# Shaping a minibinder against HrpB1, swap by swap

The target is an HrpB1 family protein of the type III secretion apparatus in Burkholderiaceae, or possibly one domain of it. Its site is a broad, mostly helical surface where hydrophobic side chains lie among charged ones.

Target sequence: MNKQCDYTNCSQELVGALTELVRMALVDQFPQPRVEIGDSEHLLEALHAMRPKLGELSLFDGFTYIVKGQWHDAIAVFEALVARSVCMPGSRAMLVYCLGSSGNSDWRIVANQALDEPLSADANLLISSVTALQDMKQVRAEGAVSGKFVIPESVRPFAEMSAAQHGVQFAAPPLAEVNHANVEIPLNGYLRL

The starting binder has 63 residues and meets this surface with two helices.

Starting sequence: MDDDDDDDEEFEEAEEAFAEFLEEVLDRYYDVDIDDDDDDEDELLDILLYLFLKRIIKKFFRR

Computed backbone of the complex, before any changes:
């Protein structure tokens, strides 16, 4: 039998407390982390041993790889989560980000797949922002050769919102706000962090 | 006749507007003060990702 039998008897209260510690150590201290990432990884390893079938713990694994800049490993984590439909739509949004950040053009395919599923306002904003950033980078790379710098359609809502709503309201881009944005209340709950 | 070939300048303004929008979102929604003069778009996106992950983790672990 496996070593996990020694740890799977841990109470739900203990697992919950350790999960909160990992969240505080890795996630809540950004951009000023105070804890060595290796210590958080050891704690996460313990959580996996306590709950080997809790797939949502992989969100922390993926984040750890992002912080370390290990894009290949981060992509593998979020691909597995997407394949199992765990933590959706967030896992797909994270996958888009990781692919884009690593220079893997497959991010466009994954972003388009996101349109086929329910998309929260915050996931839409992240995917839209990745799309705009990647399109601007592509225009700059092509423009360095051709001399032509055409504003991508993906960027236009950001530019228009910035110009029109300067100092007025925190309206998300039309893509992020229009059809999925009726749940913006959760965003306000995190503004203090 | 040549003034209309400044696509580069309009593109740079769009890049700046994107960064300004993200800074405003981060400041107003997340109370995060971003004060970096260089290469802000990638950093702003990284911070947005971080805050997004923070929210989805809270959602799925319910604490």
């Amino acid at each position: 039998m496996n070593k996990q039998c020694d740890y799977t008897n841990c109470s739900q209260e203990l697992v919950g407390a350790l999960t909160e510690l990992v969240r505080m150590a890795l996630v809540d201290q950004f951009p000023q982390p105070r804890v060595e990432i290796g210590d958080s990884e050891h704690l996460l390893e313990a959580l996996h041993a306590m709950r080997p079938k809790l797939g949502e713990l992989s969100l922390f694994d993926g984040f750890t790889y992002i912080v370390k800049g290990q894009w290949h490993d981060a992509i593998a984590v979020f691909e597995a989560l997407v394949a199992r439909s765990v933590c959706m739509p967030g896992s797909r949004a994270m996958l888009v980000y990781c692919l884009g950040s690593s220079g893997n053009s497959d991010w466009r395919i994954v972003a388009n797949q996101a349109l086929d599923e329910p998309l929260s306002a915050d996931a839409n904003l992240l995917i839209s922002s990745v799309t705009a950033l990647q399109d601007m980078k592509q225009v700059r790379a092509e423009g360095a050769v051709s001399g032509k710098f055409v504003i991508p359609e993906s960027v236009r809502p950001f530019a228009e919102m910035s110009a029109a709503q300067h100092g007025v309201q925190f309206a998300a881009p039309p893509l992020a706000e229009v059809n999925h944005a009726n749940v913006e209340i959760p965003l306000n709950g995190y503004l203090r962090l | 006749m040549d003034d209309d070939d400044d696509d580069d300048e309009e593109f740079e303004e769009a890049e700046e507007a994107f960064a300004e929008f993200l800074e405003e979102v981060l400041d107003r929604y997340y109370d995060v003060d971003i004060d970096d003069d260089d290469d802000d778009e990638d950093e702003l996106l990284d911070i947005l990702l971080y805050l997004f992950l923070k929210r989805i983790i809270k959602k799925f672990f319910r604490r």

Outcomes rest on predicted interfaces, so structures and binding alike are computed, not measured. Each step makes two swaps in the running best, initially the starting binder.

## 1. Binder positions 8 and 48

With glutamate in place of Asp8 and phenylalanine in place of Leu48, the binder is predicted to rank above the running best. Glu8 still rests against target Phe149, and Phe48 inherits the contacts with target Leu125 and Leu126. The larger ring may cover these leucines more fully, but the pose also shifts, and neither swap can take sole credit. Both carry forward.

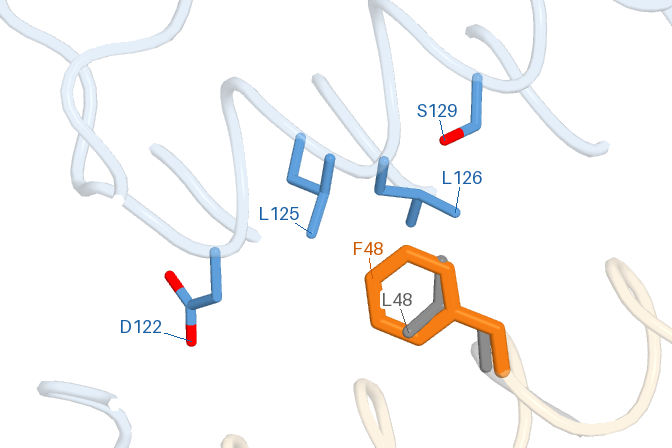
Phenylalanine (new, orange) replaces Leu48 (old, gray) near target Asp122, Leu125, Leu126 and Ser129 (blue). Dashes in these pictures mark polar contacts in a single prediction; the text counts only contacts that most of the models share.

## 2. Binder positions 52 and 63

Valine in place of Phe52, with lysine in place of Arg63, shifts predicted binding very unfavorably. Phe52, on the second helix, fills a pocket formed by target Gly90, Ala93, Met94, Asp122, Ala123 and Leu126. Valine reaches only Asp122, Leu125 and Leu126. Position 63 has no lasting contact either way, so the underfilled pocket is the likelier cause. Both swaps are dropped.

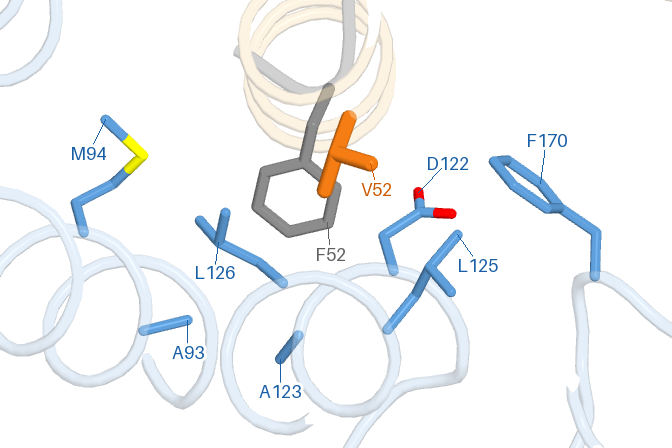
Valine replaces Phe52 near target Ala93, Met94, Asp122 and Leu126.

## 3. Binder positions 14 and 24

Leucine in place of Ala14 and alanine in place of Glu24 send predicted binding far below the running best. Ala14, on the first helix, lies against target Ile151, while Glu24 has no regular partner. Leucine may crowd a close fit, but the variant cannot be placed reliably enough to tell. Neither swap is kept.

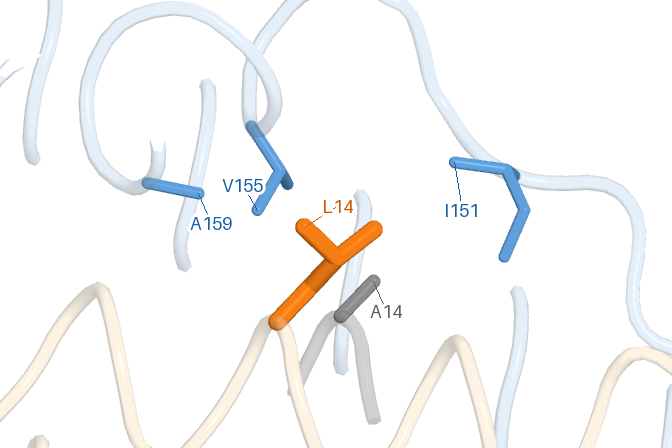
Leucine replaces Ala14 near target Ile151, Val155 and Ala159.

## 4. Binder positions 18 and 61

The variant with methionine in place of Phe18 and tyrosine in place of Phe61 is predicted to be a much weaker binder. Phe18 lies among target Ser129, Ala132, Leu133, Met136 and Phe158, and Phe61 against a patch including target Leu57 and Phe60. Losing one ring or adding a hydroxyl to the other could disturb these largely nonpolar contacts. No dependable pose emerges, and the running best stands.

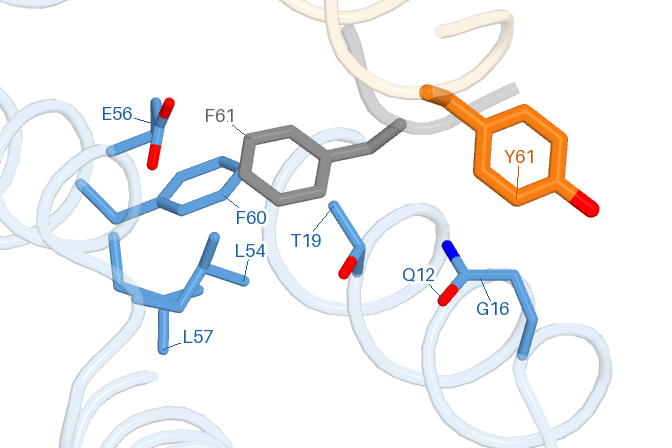
Tyrosine replaces Phe61 near target Thr19, Leu54, Glu56, Leu57 and Phe60.

## 5. Binder positions 41 and 63

With aspartate in place of Glu41 and asparagine in place of Arg63, the binder is expected to rank far below the running best. Asp41 meets target Leu133, which Glu41 only grazes, and position 63 remains unengaged. The pose shifts, but these local contacts do not explain so large a drop. The pair is discarded.

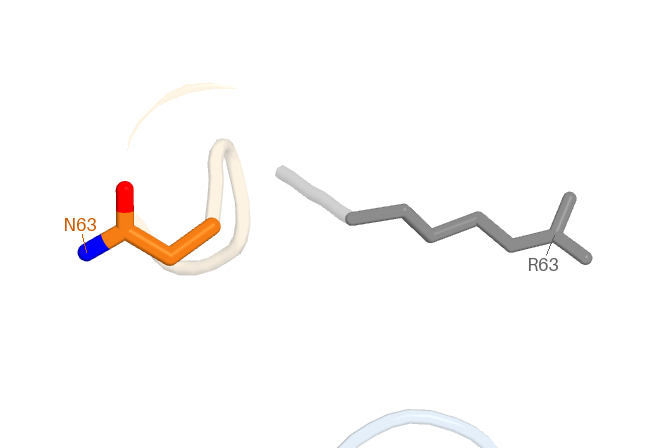
Asparagine replaces Arg63, with the old binder laid onto the new pose and no target residue close enough to draw.

## 6. Binder positions 29 and 60

Arginine in place of both Tyr29 and Phe60 shifts predicted binding favorably. Position 29 trades a contact with target Leu175 for a salt bridge to target Asp122 and packing against Leu125. Position 60 leaves target Cys87 and forms a salt bridge with target Glu56, which the old ring could only lean on. As the pose adjusts, binder Tyr30 also hydrogen-bonds to Asp122. Matching the target's acids with positive charge plausibly explains the gain, and both arginines stay.

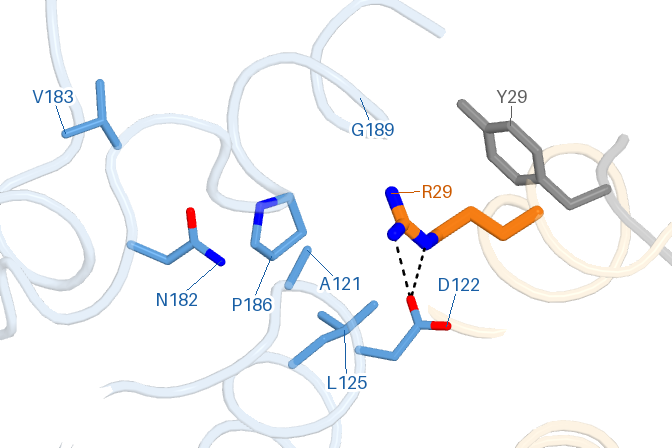
Arginine replaces Tyr29 near target Ala121, Asp122 and Leu125.

## 7. Binder positions 52 and 60

Lysine in place of both Phe52 and Arg60 brings predicted binding sharply down. Lys52 forms a salt bridge with target Asp122 and a hydrogen bond with target Ser120, but abandons the pocket's nonpolar walls. Lys60 touches target Cys87 and loses the bridge to Glu56. The new polar bonds apparently cannot repay these losses, so both swaps are dropped.

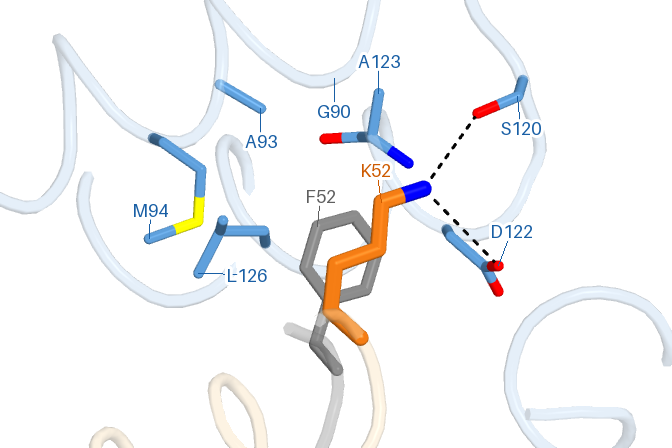
Lysine replaces Phe52 near target Met94, Ser120, Asp122 and Leu126.

## 8. Binder positions 28 and 57

The variant with glutamate in place of Arg28 and asparagine in place of Ile57 is computed to be a far weaker binder. Ile57 nestles against target Val27, Leu59, Phe60 and Phe63, and the polar asparagine holds none of them. Position 28 has no stable partner before or after, which points to the lost hydrophobic packing, although the charge reversal could contribute. The running best is unchanged.

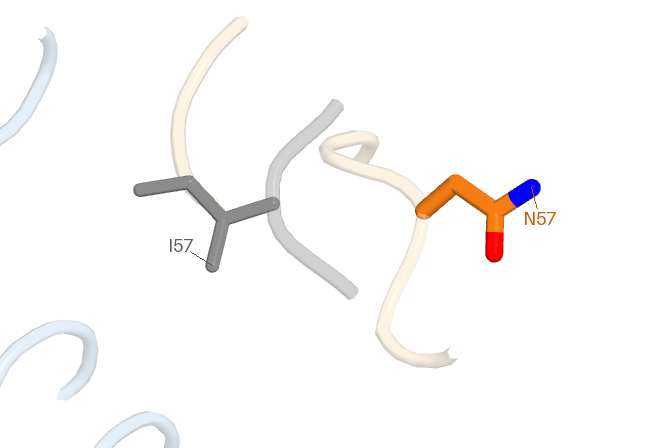
Asparagine replaces Ile57, with the old binder laid onto the new pose and no target residue within drawing range.

## 9. Binder positions 18 and 52

With glutamine in place of Phe18 and histidine in place of Phe52, the binder is predicted to rank far below the running best. Both swaps put polar groups where phenyl rings meet mostly nonpolar surface, around target Met136 and Met94 respectively. Burying such groups without partners is costly, a possible explanation that the uncertain pose cannot confirm. Both phenylalanines remain.

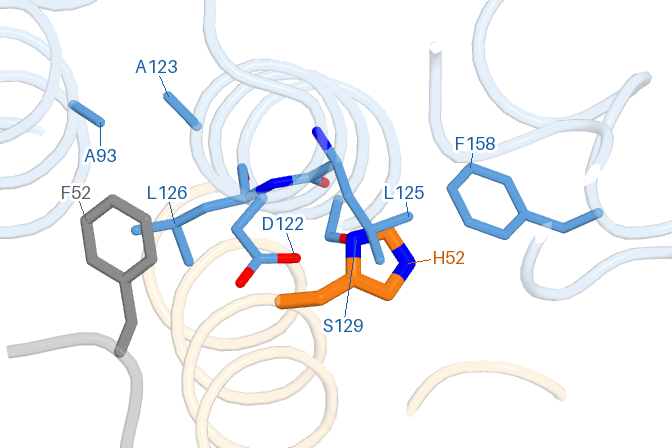
Histidine replaces Phe52 near target Ala93, Asp122, Ala123 and Leu126, with the variant laid onto the earlier pose.

## 10. Binder positions 8 and 42

Aspartate in place of Glu8, with glutamate in place of Asp42, leaves predicted binding about where it was. The shorter Asp8 still touches target Phe149 but loses the salt bridge that Glu8 now makes with target Arg140. Glu42 retains the bridge to target Lys137 and adds a contact with Leu133. Either acid length is tolerable here, or the effects cancel. Neither swap is adopted.

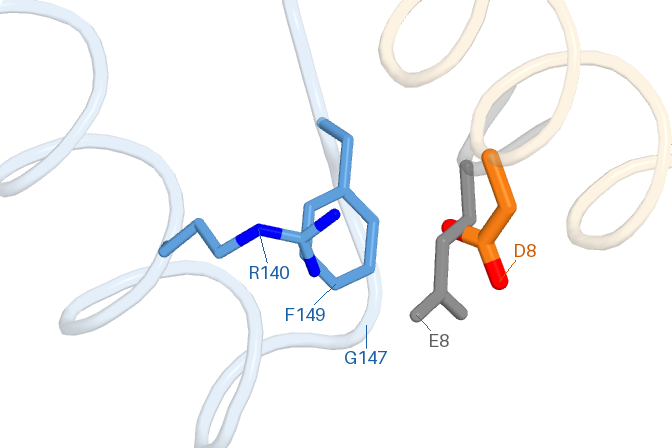
Aspartate replaces Glu8 near target Arg140, Gly147 and Phe149.

## 11. Binder positions 28 and 46

Tryptophan in place of Arg28 and glutamate in place of Asp46 keep predicted binding essentially flat. Tryptophan, like arginine, finds no lasting partner, so its bulk seems to add nothing. Glu46 only brushes target Tyr97, to which Asp46 hydrogen-bonds, suggesting that this bond is dispensable. The running best stands.

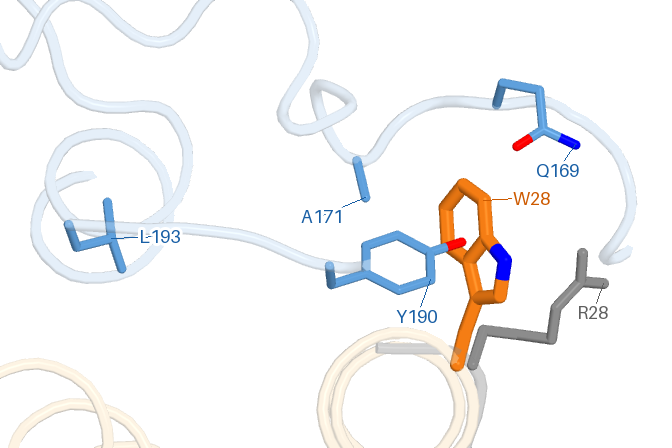
Tryptophan replaces Arg28 near target Gln169, Ala171, Tyr190 and Leu193.

## 12. Binder positions 11 and 45

The variant with glutamate in place of Phe11 and phenylalanine in place of Leu45 is expected to bind much more weakly. Phe11 sits among target Met136, Val139, Arg140, Phe149 and Ile151, a largely oily setting for a carboxylate. Leu45 fits between target Tyr97, Ser129, Val130 and Leu133, where a ring may be too bulky. With no trustworthy pose, either swap could be responsible, and both are dropped.

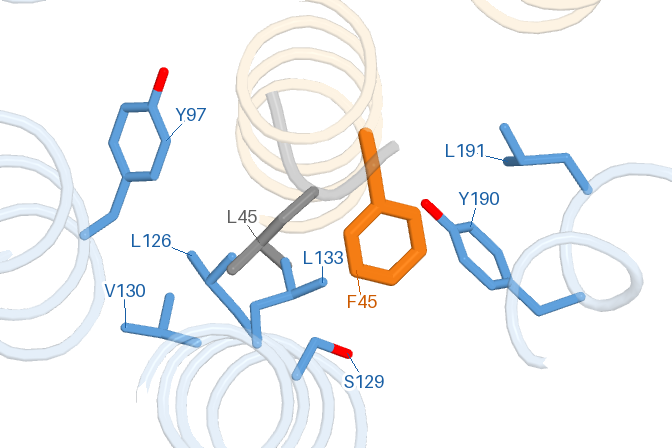
Phenylalanine replaces Leu45 near target Tyr97, Ser129, Val130 and Leu133.

## 13. Binder positions 45 and 58

With glycine in place of Leu45 and glutamate in place of Lys58, the binder is predicted to rank far below the running best. Of leucine's partners, glycine keeps only a faint contact with target Tyr97, and it tends to loosen helices. Glu58 loses lysine's slight contacts with target Arg23 and Asp28. The vacated space at 45 seems the greater cost. Neither swap is kept.

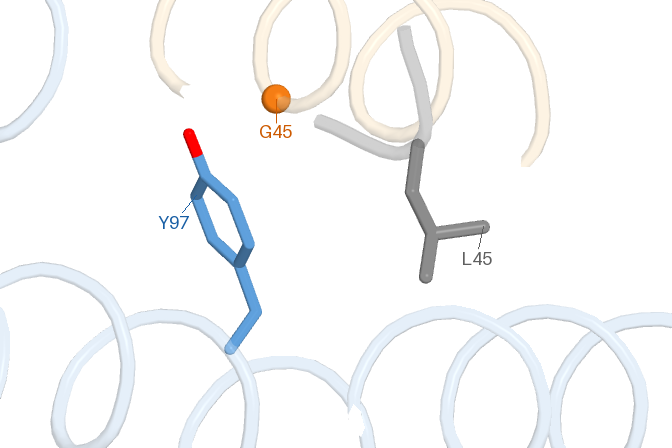
Glycine replaces Leu45 near target Tyr97, with the old binder laid onto the new pose.

## 14. Binder positions 17 and 55

Asparagine in place of Ala17, with isoleucine in place of Arg55, shifts predicted binding very unfavorably. Asn17 keeps target Ala159 but loses Ser162. Ile55 lies against target Asp122 and Leu126, but cannot replace arginine's salt bridge to that aspartate. The pose moves, and two bridges to target Arg140 also disappear. Lost charge pairing may account for the drop, and the pair is discarded.

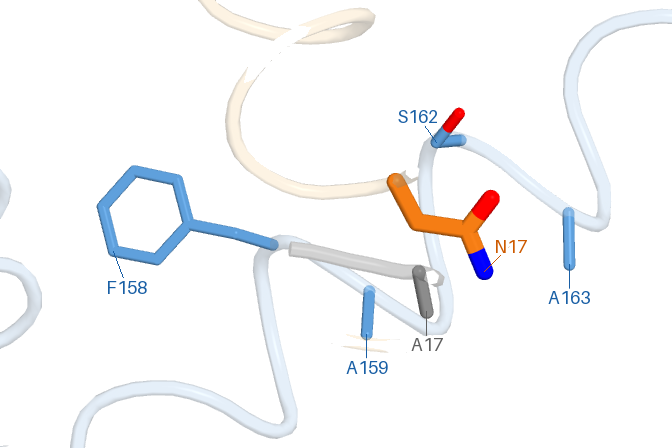
Asparagine replaces Ala17 near target Phe158, Ala159 and Ser162.

## 15. Binder positions 20 and 45

Glycine in place of Glu20 and tyrosine in place of Leu45 take predicted binding steeply down. Gly20 gives up light contacts with target Ser162 and Gln165 and may weaken the first helix. Tyr45 keeps leucine's partners and adds a hydrogen bond to the backbone of target Val130. Yet the pose shifts, pulling binder Ile56 off target Gly90 and binder Ile57 off target Val27, perhaps to make room for the ring. The running best stands.

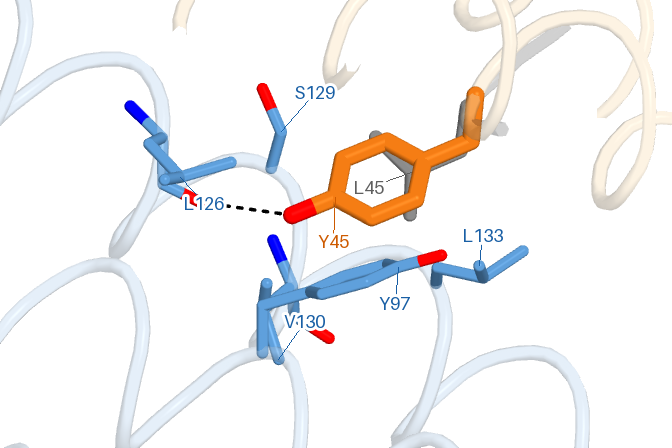
Tyrosine replaces Leu45 near target Tyr97, Ser129, Val130 and Leu133.

## 16. Binder positions 49 and 50

The variant with alanine in place of Leu49 and methionine in place of Tyr50 is predicted to be a stronger binder. Ala49 keeps target Tyr97, gives up Ile66 and Met94, and gains Leu126. Met50 retains target Phe30 and Ile66 and adds Phe63. Binder Leu51 now also meets Phe30, and binder Lys54 hydrogen-bonds to its backbone. A smaller side chain beside a flexible one may let the helix settle more snugly. Both swaps carry forward.

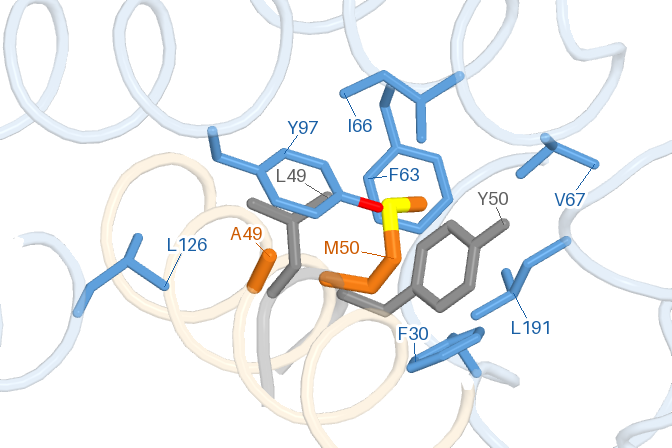
Methionine replaces Tyr50 and alanine replaces Leu49 near target Phe30, Phe63, Ile66, Tyr97 and Leu126.

## What the target wants

The overall best comes from step 16 and carries Glu8, Arg29, Phe48, Ala49, Met50 and Arg60. It is predicted to bind far better than the start, with a confidently modelled interface.

Final sequence: MDDDDDDEEEFEEAEEAFAEFLEEVLDRRYDVDIDDDDDDEDELLDIFAMLFLKRIIKKRFRR

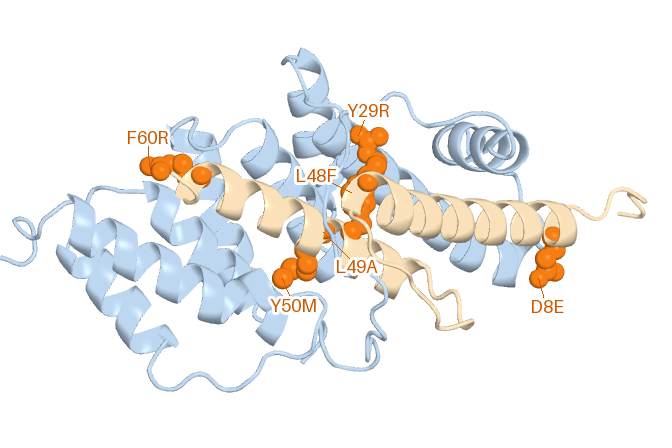
The final complex shows the target in pale blue, the binder in pale orange, and side chains that differ from the start as orange spheres.

Because every swap has a companion, lessons about single positions are inferences. The predictions favor a well-fitted hydrophobic core. On the binder's first helix, Phe11 and Phe18 flank target Met136, with small alanines at 14 and 17. On the second, Phe52 fills the pocket by target Met94, Phe48 covers target Leu125 and Leu126, and Ile57 and Phe61 meet the patch around target Phe60. Position 45 appears to need leucine's intermediate size, while 49 and 50 do well with alanine and methionine together.

Around this core, the predictions favor complementary charges: binder arginines at 29 and 55 for target Asp122 and at 60 for target Glu56, and binder acids facing target Arg140 and Lys137. They argue against shrinking the core phenylalanines, making core positions polar, putting glycine or a ring at 45, and trading hydrophobic packing for an extra polar bond.